The target was a nuclear transport factor 2 family protein from a Chloroflexota bacterium.

Target sequence: MGKISLEDRFEIIDLCSVYNYTVDQADGVGWAATFTEDGVFAGPAGQAEGREALVAFCGQLAEAFPGGMHFTDNHLFELDGDTCNHKCFLDFKVPSPDGSVASILLGYEDVIVKVDGEWLFKRRDVVSVTGYGQSLPE

Starting nanobody, numbered sequentially along its chain: QVQLQESGGGLVQAGGSLRLSCTTSGFTVSKIALSWFRQAPGEEREFVGRIYPTGGLTRYADSVKGRFTISRDNAKNTFYLQMNSLKTEDTAVYYCAAYTENSPYYYWGQGTQVTVSS

Structure prediction before any mutation:
């Protein structure tokens, strides 16, 4: 397993940013374009495989969480040729009609592949971050 | 019918500029992601850049960042690739390609030749 180059690191971070902007704007076509043609999103609310299913899932998410915003950070990269195993935290903020904002803390575990010189999500899994920090000493 | 057609290719000296156009028909251009790819003889196809329906967002391959700019003109159903500071290694056939929400397939243009001479 090799260390990621600065160029690849920034390209993958940019990919994550485009993912977040497109899904937050209910842009199903743009969001699906951050995945490979046969890409998979898998979360607790369901799974989508392939372009058509990803576009539809983006719309379902917008209906379920109006105004939701994805914030991702804490990126870790494990490069293996044209494949990058990537993980990060997600802070998904969901506003309510009463003006409050909830934070839903989750993780992403990703397989990102280089296709035609472009890094794209082959697979993104939503994972639990429950138990993070539970062992912290007093 | 859904169609993409590139134009504006040609011969240009290194350091020069060229603007390619991708004219679309049968698309709602504000709702598609439009990509540019290129392929030089004997090489694999290479991603150049993409403009997203989400306002103003673009991505570029590292080899063209800062030199190439993608834009959209919704009134003309046309996308552009502005290529500046051209290098001989930019010589290739350039293709535009698009996704739509109603098709599992990328739609491809026919390609336009760009030749950069030293």
């Amino acid at each position: 397993m090799g260390k990621i180059s600065l160029e690849d690191r920034f390209e993958i971070i940019d990919l994550c940013s485009v993912y977040n902007y497109t899904v937050d704007q209910a842009d199903g076509v743009g969001w699906a374009a951050t995945f490979t043609e046969d890409g998979v999103f898998a979360g607790p609310a369901g799974q989508a495989e392939g372009r058509e299913a990803l576009v539809a899932f983006c719309g379902q998410l917008a209906e379920a969480f109006p105004g939701g915003m994805h914030f991702t950070d804490n990126h870790l990269f494990e490069l293996d040729g044209d494949t990058c195993n990537h993980k990060c935290f997600l802070d998904f903020k969901v506003p309510s009609p009463d003006g409050s904002v909830a934070s839903i803390l989750l993780g992403y575990e990703d397989v990102i592949v280089k296709v035609d010189g472009e890094w794209l999500f082959k697979r993104r899994d939503v994972v639990s971050v429950t138990g993070y920090g539970q062992s912290l000493p007093e | 019918q859904v169609q993409l057609q590139e134009s504006g290719g040609g011969l240009v000296q290194a350091g020069g500029s060229l603007r390619l156009s991708c004219t679309t028909s049968g698309f709602t251009v504000s709702k598609i992601a439009l990509s540019w790819f290129r392929q030089a003889p004997g090489e694999e196809r290479e991603f150049v850049g993409r403009i997203y329906p989400t306002g103003g967002l673009t991505r570029y391959a590292d080899s063209v960042k800062g030199r190439f700019t993608i834009s959209r003109d919704n009134a003309k159903n046309t996308f552009y690739l502005q290529m500046n500071s051209l290098k001989t290694e930019d010589t290739a056939v350039y293709y535009c390609a698009a996704y739509t929400e109603n098709s599992p397939y990328y739609y491809w243009g026919q390609g336009t030749q760009v030749t950069v001479s030293s």

All structures and outcomes were computed rather than measured, with each effect judged by comparing predicted interfaces.

Round 1 made the substitution Y99E in the binder's CDR3, and predicted affinity was far lower. Tyr99 had no steady target contact, yet with glutamate there the model could not place the binder confidently. The site may have been ill suited to exchanging an aromatic ring for a negative charge.

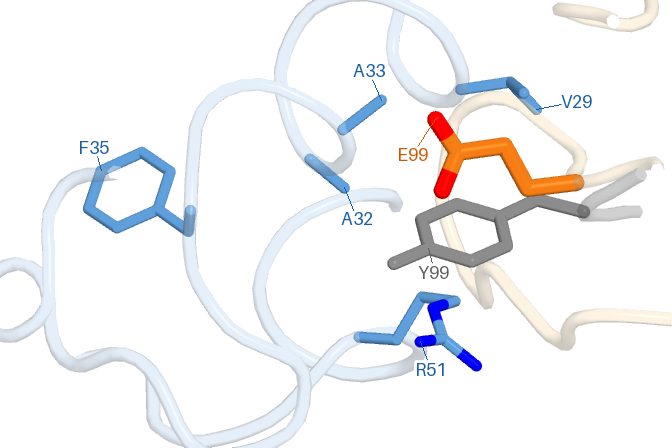
Y99E is overlaid on the baseline pose near target Val29, Ala33 and Arg51, with the old side chain gray, the new one orange and target residues blue. Dashes in these pictures mark polar contacts in a single prediction; the description keeps to bonds found in a majority of the models.

Round 2 combined R50W in CDR2 with Y105N in CDR3 and ranked far worse than the starting baseline. Neither original residue touched the target consistently, and the variant had no reliable pose. The loss could not be assigned to either the bulky tryptophan or the small, polar asparagine.

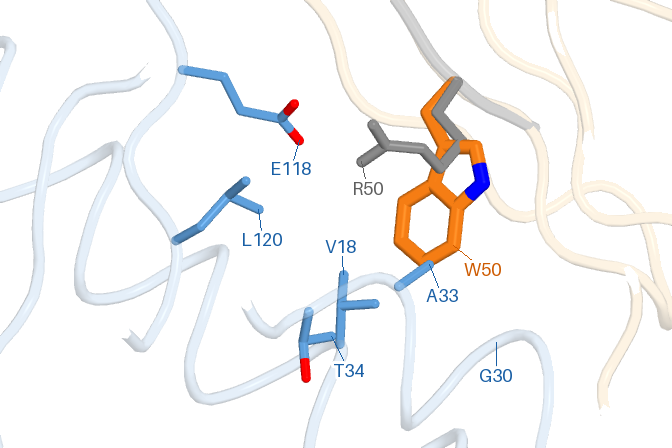
R50W is overlaid on the baseline pose near target Val18, Ala33 and Glu118.

With R59M in CDR2, round 3 sent computed binding sharply down. The binder's Arg59 had no stable partner, but replacing it with uncharged methionine left the complex uncertain. The starting contacts did not explain this.

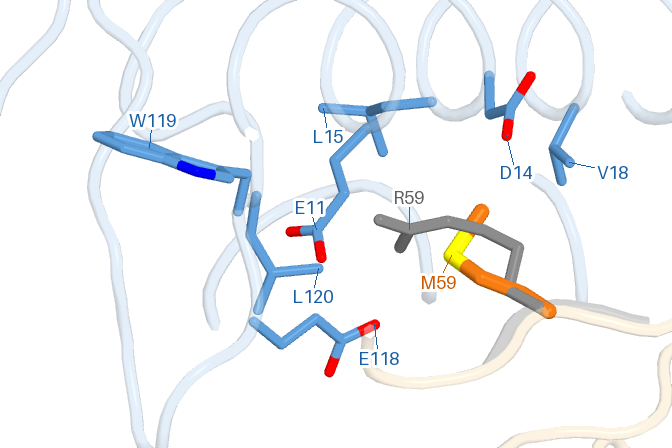
R59M is overlaid on the baseline pose near target Glu11, Leu15 and Glu118.

Round 4 paired R50Y with Y99H, and predicted binding was greatly reduced. No steady contact had existed at either position, and no dependable pose emerged afterward. Both aromatic replacements for the binder's Arg50 had now fared poorly, although each came with a second substitution.

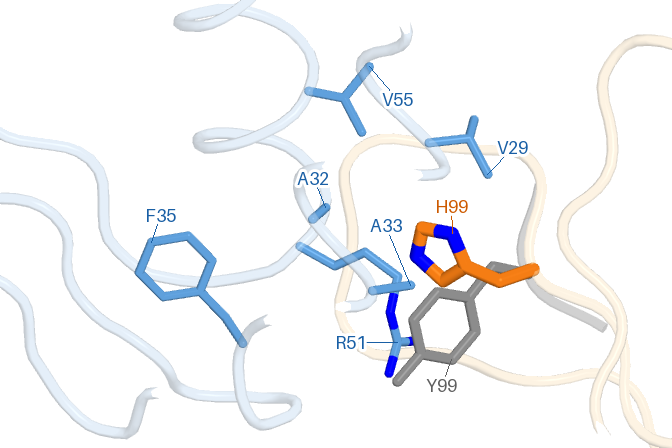
Y99H is overlaid on the baseline pose near target Val29, Ala33 and Arg51.

Round 5 tried R59N, which made the design much less likely to bind, by the model. Like methionine, the short amide gave no convincing placement. Arginine's charge or reach may have mattered even without a persistent contact. The starting sequence remained the baseline.

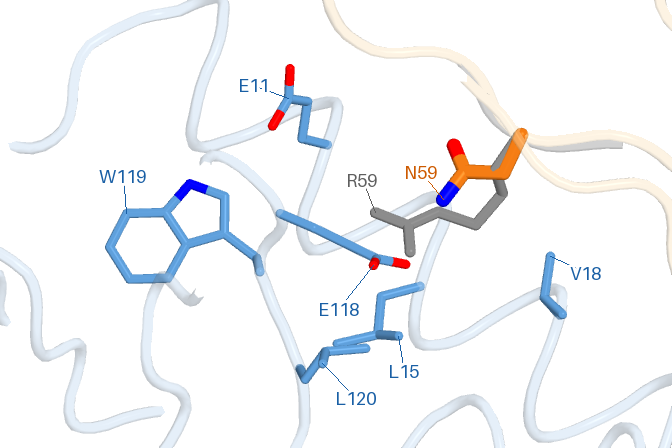
R59N is overlaid on the baseline pose near target Glu11, Glu118 and Trp119.

Round 6 introduced I32V in CDR1, and predicted affinity was far higher. Neither isoleucine nor valine made steady contact with the target, but the pose shifted. Binder Leu57 now packed against target Val18, binder Arg59 hydrogen-bonded to the backbone of target Trp119, and binder Tyr99 rested on target Val29. Removing one methyl group presumably acted indirectly, perhaps by letting the loops settle differently. This design became the baseline.

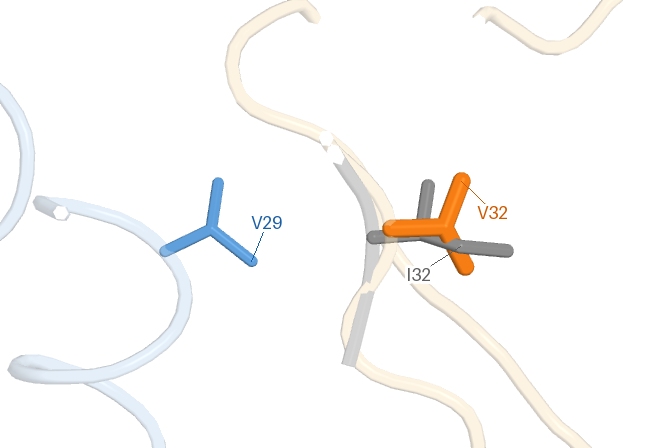
I32V is shown with target Val29.

In round 7, K31R in CDR1 and Y99F together sent computed binding steeply down. Binder Lys31 had only grazed target Val29, whereas binder Tyr99 had hydrogen-bonded to the backbone of target Val29 and Ala33 and packed against both, as well as Arg51. The variant could not be placed reliably. Phenylalanine's lack of a hydroxyl was a plausible cause, but so was the larger arginine.

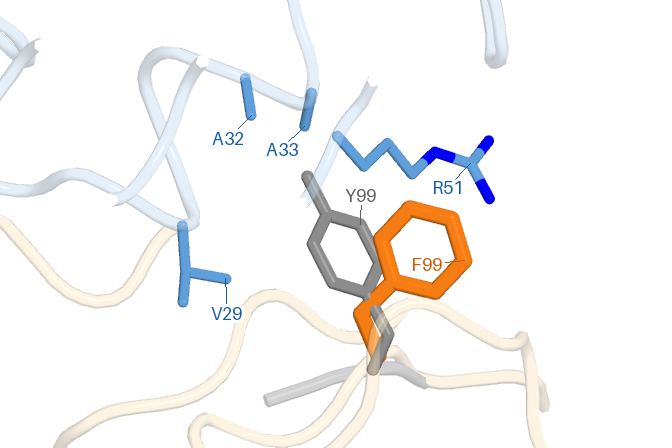
Y99F is overlaid on the baseline pose near target Val29, Ala33 and Arg51.

Round 8, L57F in CDR2, ranked worse. Leucine had packed against target Val18, while phenylalanine lay against target Tyr21. Both side chains were hydrophobic, so the larger, flatter ring probably fitted this helical surface less well. Leucine was retained.

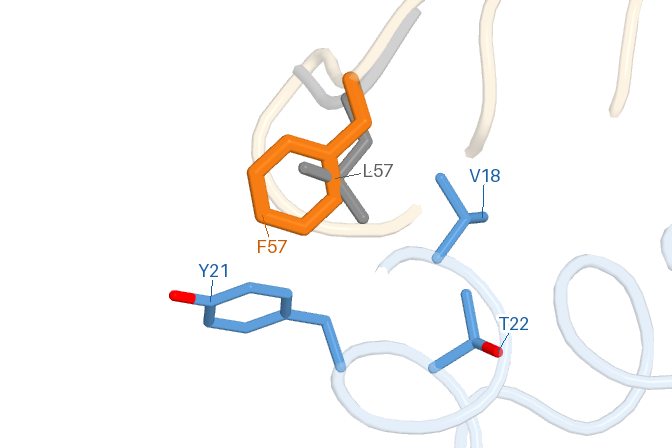
L57F is shown with target Val18, Tyr21 and Thr22.

Round 9 brought K31T and Y99L, and predicted binding was greatly improved. Threonine, like lysine, only brushed target Val29. Leucine gave up tyrosine's backbone hydrogen bonds and its packing on Val29 but still lay against target Ala33 and Arg51. Elsewhere, binder Tyr105 gained packing against target Glu37.

The tyrosine's hydrogen bonds were therefore dispensable in this setting. A branched aliphatic side chain may have suited the alanine methyl group and the hydrocarbon stretch of the arginine, although neither substitution could be credited alone. Both joined I32V in the baseline.

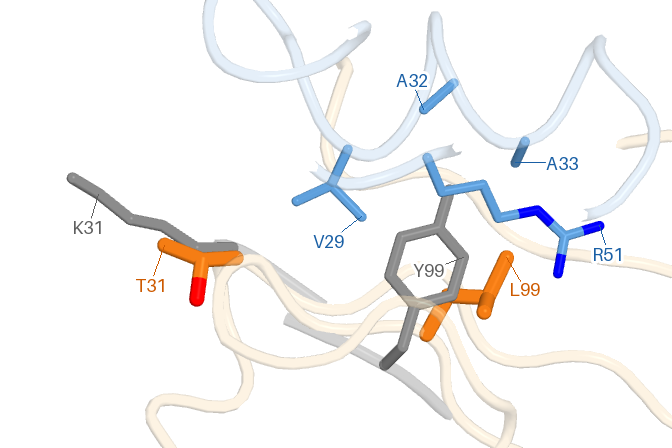
Y99L and K31T are shown with target Val29, Ala33 and Arg51.

After L99T and P104V in CDR3, the round 10 design was far less likely to bind, by the model. Threonine kept leucine's contact with target Arg51 but lost Ala33. Binder Pro104 had packed against target Glu52, whereas valine made a backbone hydrogen bond to target Arg51. Reduced packing, or a looser loop without proline, may have outweighed the new bond.

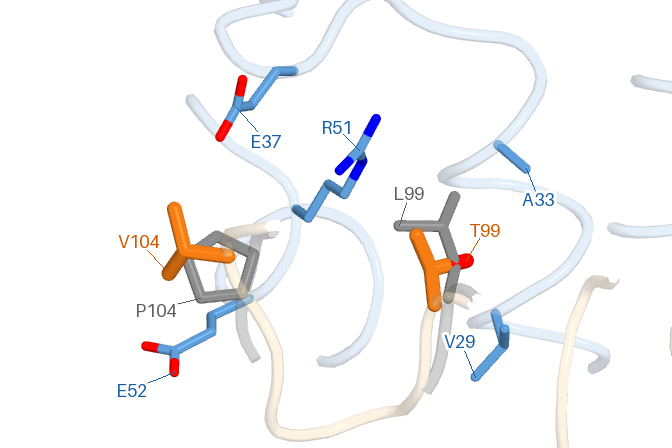
L99T and P104V are shown with target Ala33, Arg51 and Glu52.

Round 11 tested P104K, and predicted binding was essentially unchanged. Proline's packing on target Glu52 gave way to glancing contacts with target Glu37, Arg51 and Glu52, and binder Asp62 lost its packing on target Glu11. Lysine formed no salt bridge despite the neighboring acids. The baseline kept proline.

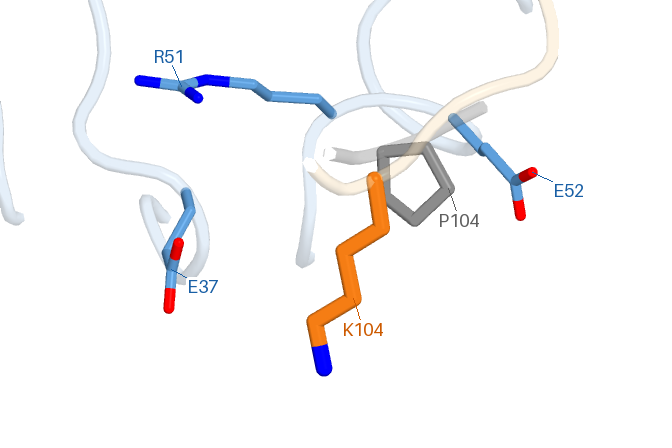
P104K is shown with target Glu37, Arg51 and Glu52.

Round 12 made R50N, and predicted affinity was much lower. In this baseline, binder Arg50 formed a salt bridge with target Glu118, and with asparagine the model found no trustworthy pose. The short, neutral amide could not reproduce that ion pair, which probably helped anchor the binder.

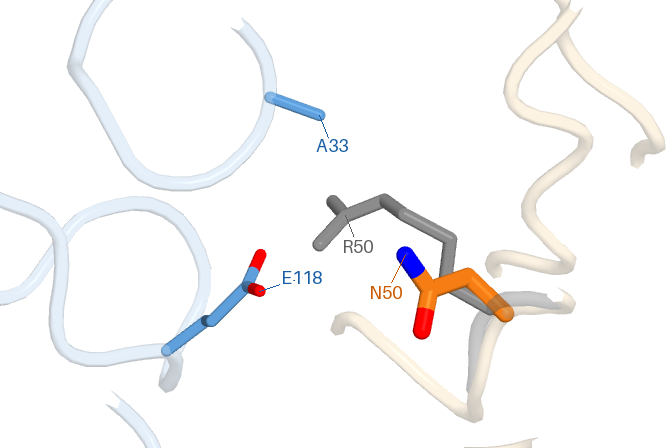
R50N is overlaid on the baseline pose near target Ala33 and Glu118.

The CDR3 pair L99D and S103R ranked worse in round 13. Aspartate replaced leucine's packing on target Ala33 and Arg51 with a salt bridge to Arg51. Binder Ser103 had lightly touched target Glu52, while arginine found no lasting partner. The new ion pair may not have repaid the lost packing and the cost of shedding water, though the two substitutions were not separated.

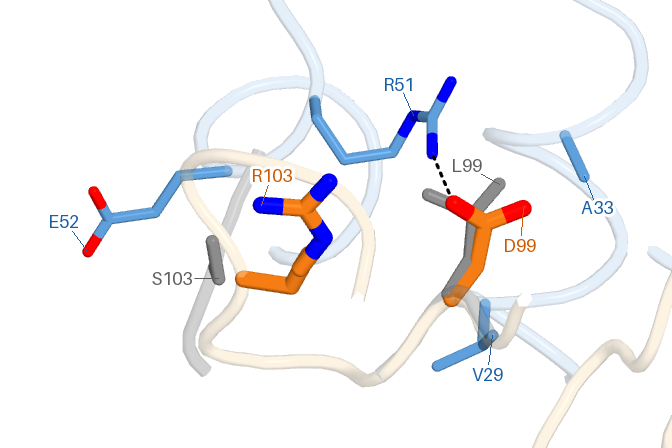
L99D and S103R are shown with target Ala33, Arg51 and Glu52.

When round 14 combined L99Q with Y106V, also in CDR3, computed binding went far down. Binder Leu99 had packed against target Ala33 and Arg51, and binder Tyr106 had just reached that arginine. The variant had no credible pose. Either a polar amide at a packing site or the loss of a ring supporting the loop could have been responsible.

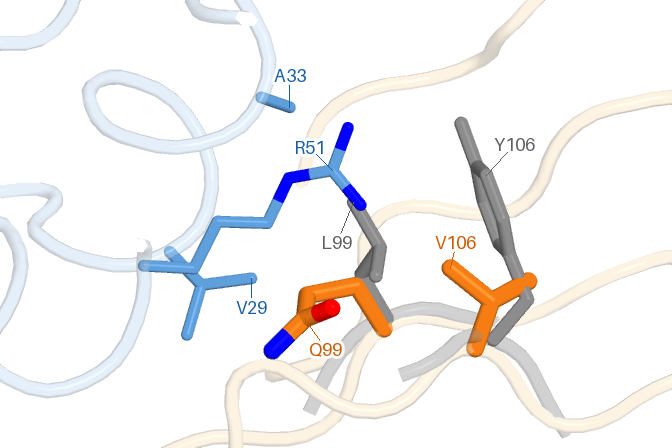
L99Q and Y106V are overlaid on the baseline pose near target Val29, Ala33 and Arg51.

Round 15 made T54S in CDR2 and left predicted affinity about the same. Serine preserved threonine's packing against target Gln25 and Asp27, along with both the backbone and side-chain hydrogen bonds to Asp27. Threonine's extra methyl group thus appeared to add little. The baseline stayed as it was.

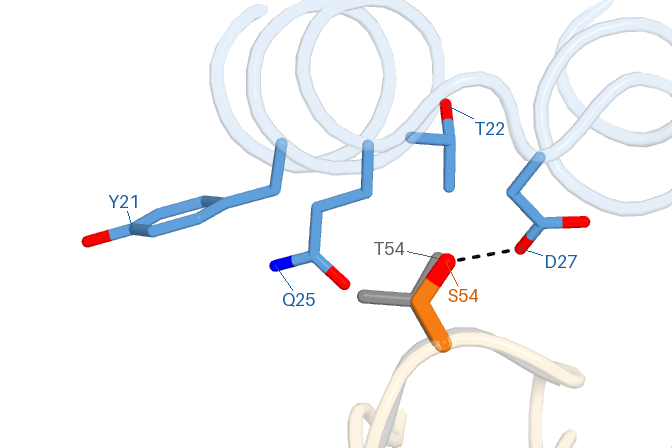
T54S is shown with target Tyr21, Gln25 and Asp27.

The best design overall came from round 9, carried K31T, I32V and Y99L, and ranked far better than the start, with a confidently predicted interface.

Final sequence: QVQLQESGGGLVQAGGSLRLSCTTSGFTVSTVALSWFRQAPGEEREFVGRIYPTGGLTRYADSVKGRFTISRDNAKNTFYLQMNSLKTEDTAVYYCAALTENSPYYYWGQGTQVTVSS

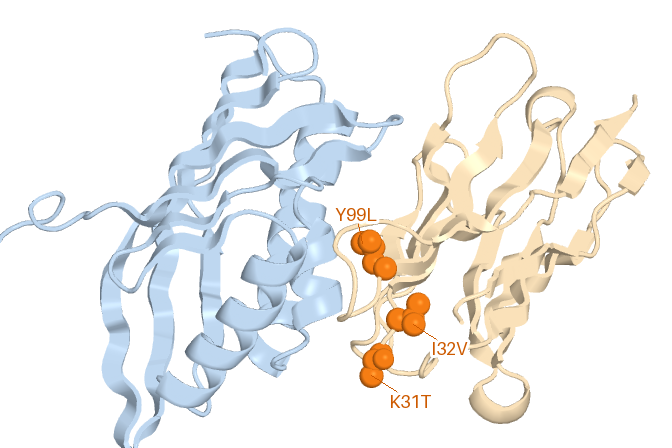
The whole final complex is shown with the target pale blue, the binder pale orange and the side chains that differ from the start as orange spheres.

Against this target, the predictions favored long, positively charged side chains at binder positions 50 and 59. In the final complex both arginines formed salt bridges with target Glu118, and Arg59 also packed against target Leu15 and Val18 and hydrogen-bonded to the backbone of Glu11. The framework, which went untested, met further acids: binder Phe37, Arg45 and Phe47 gathered at target Asp116, and binder Lys65 paired with target Asp14. Binder Asp62 was an exception, lying close to the like charges of target Glu7 and Glu11.

Around these ion pairs, the model preferred moderately sized nonpolar residues: Leu57 against target Tyr21, Leu99 against target Ala33 and Arg51 (in company with binder Thr31), and Val32 in an apparently indirect role. Binder Tyr52, Pro53 and Tyr105 supplied further packing. Either small hydroxyl side chain served at position 54 opposite target Asp27, and position 104 accepted proline or lysine. The predictions argued against removing either arginine or placing phenylalanine at 57. They also disfavored acidic or smaller polar residues at 99, although most of that evidence came from paired substitutions.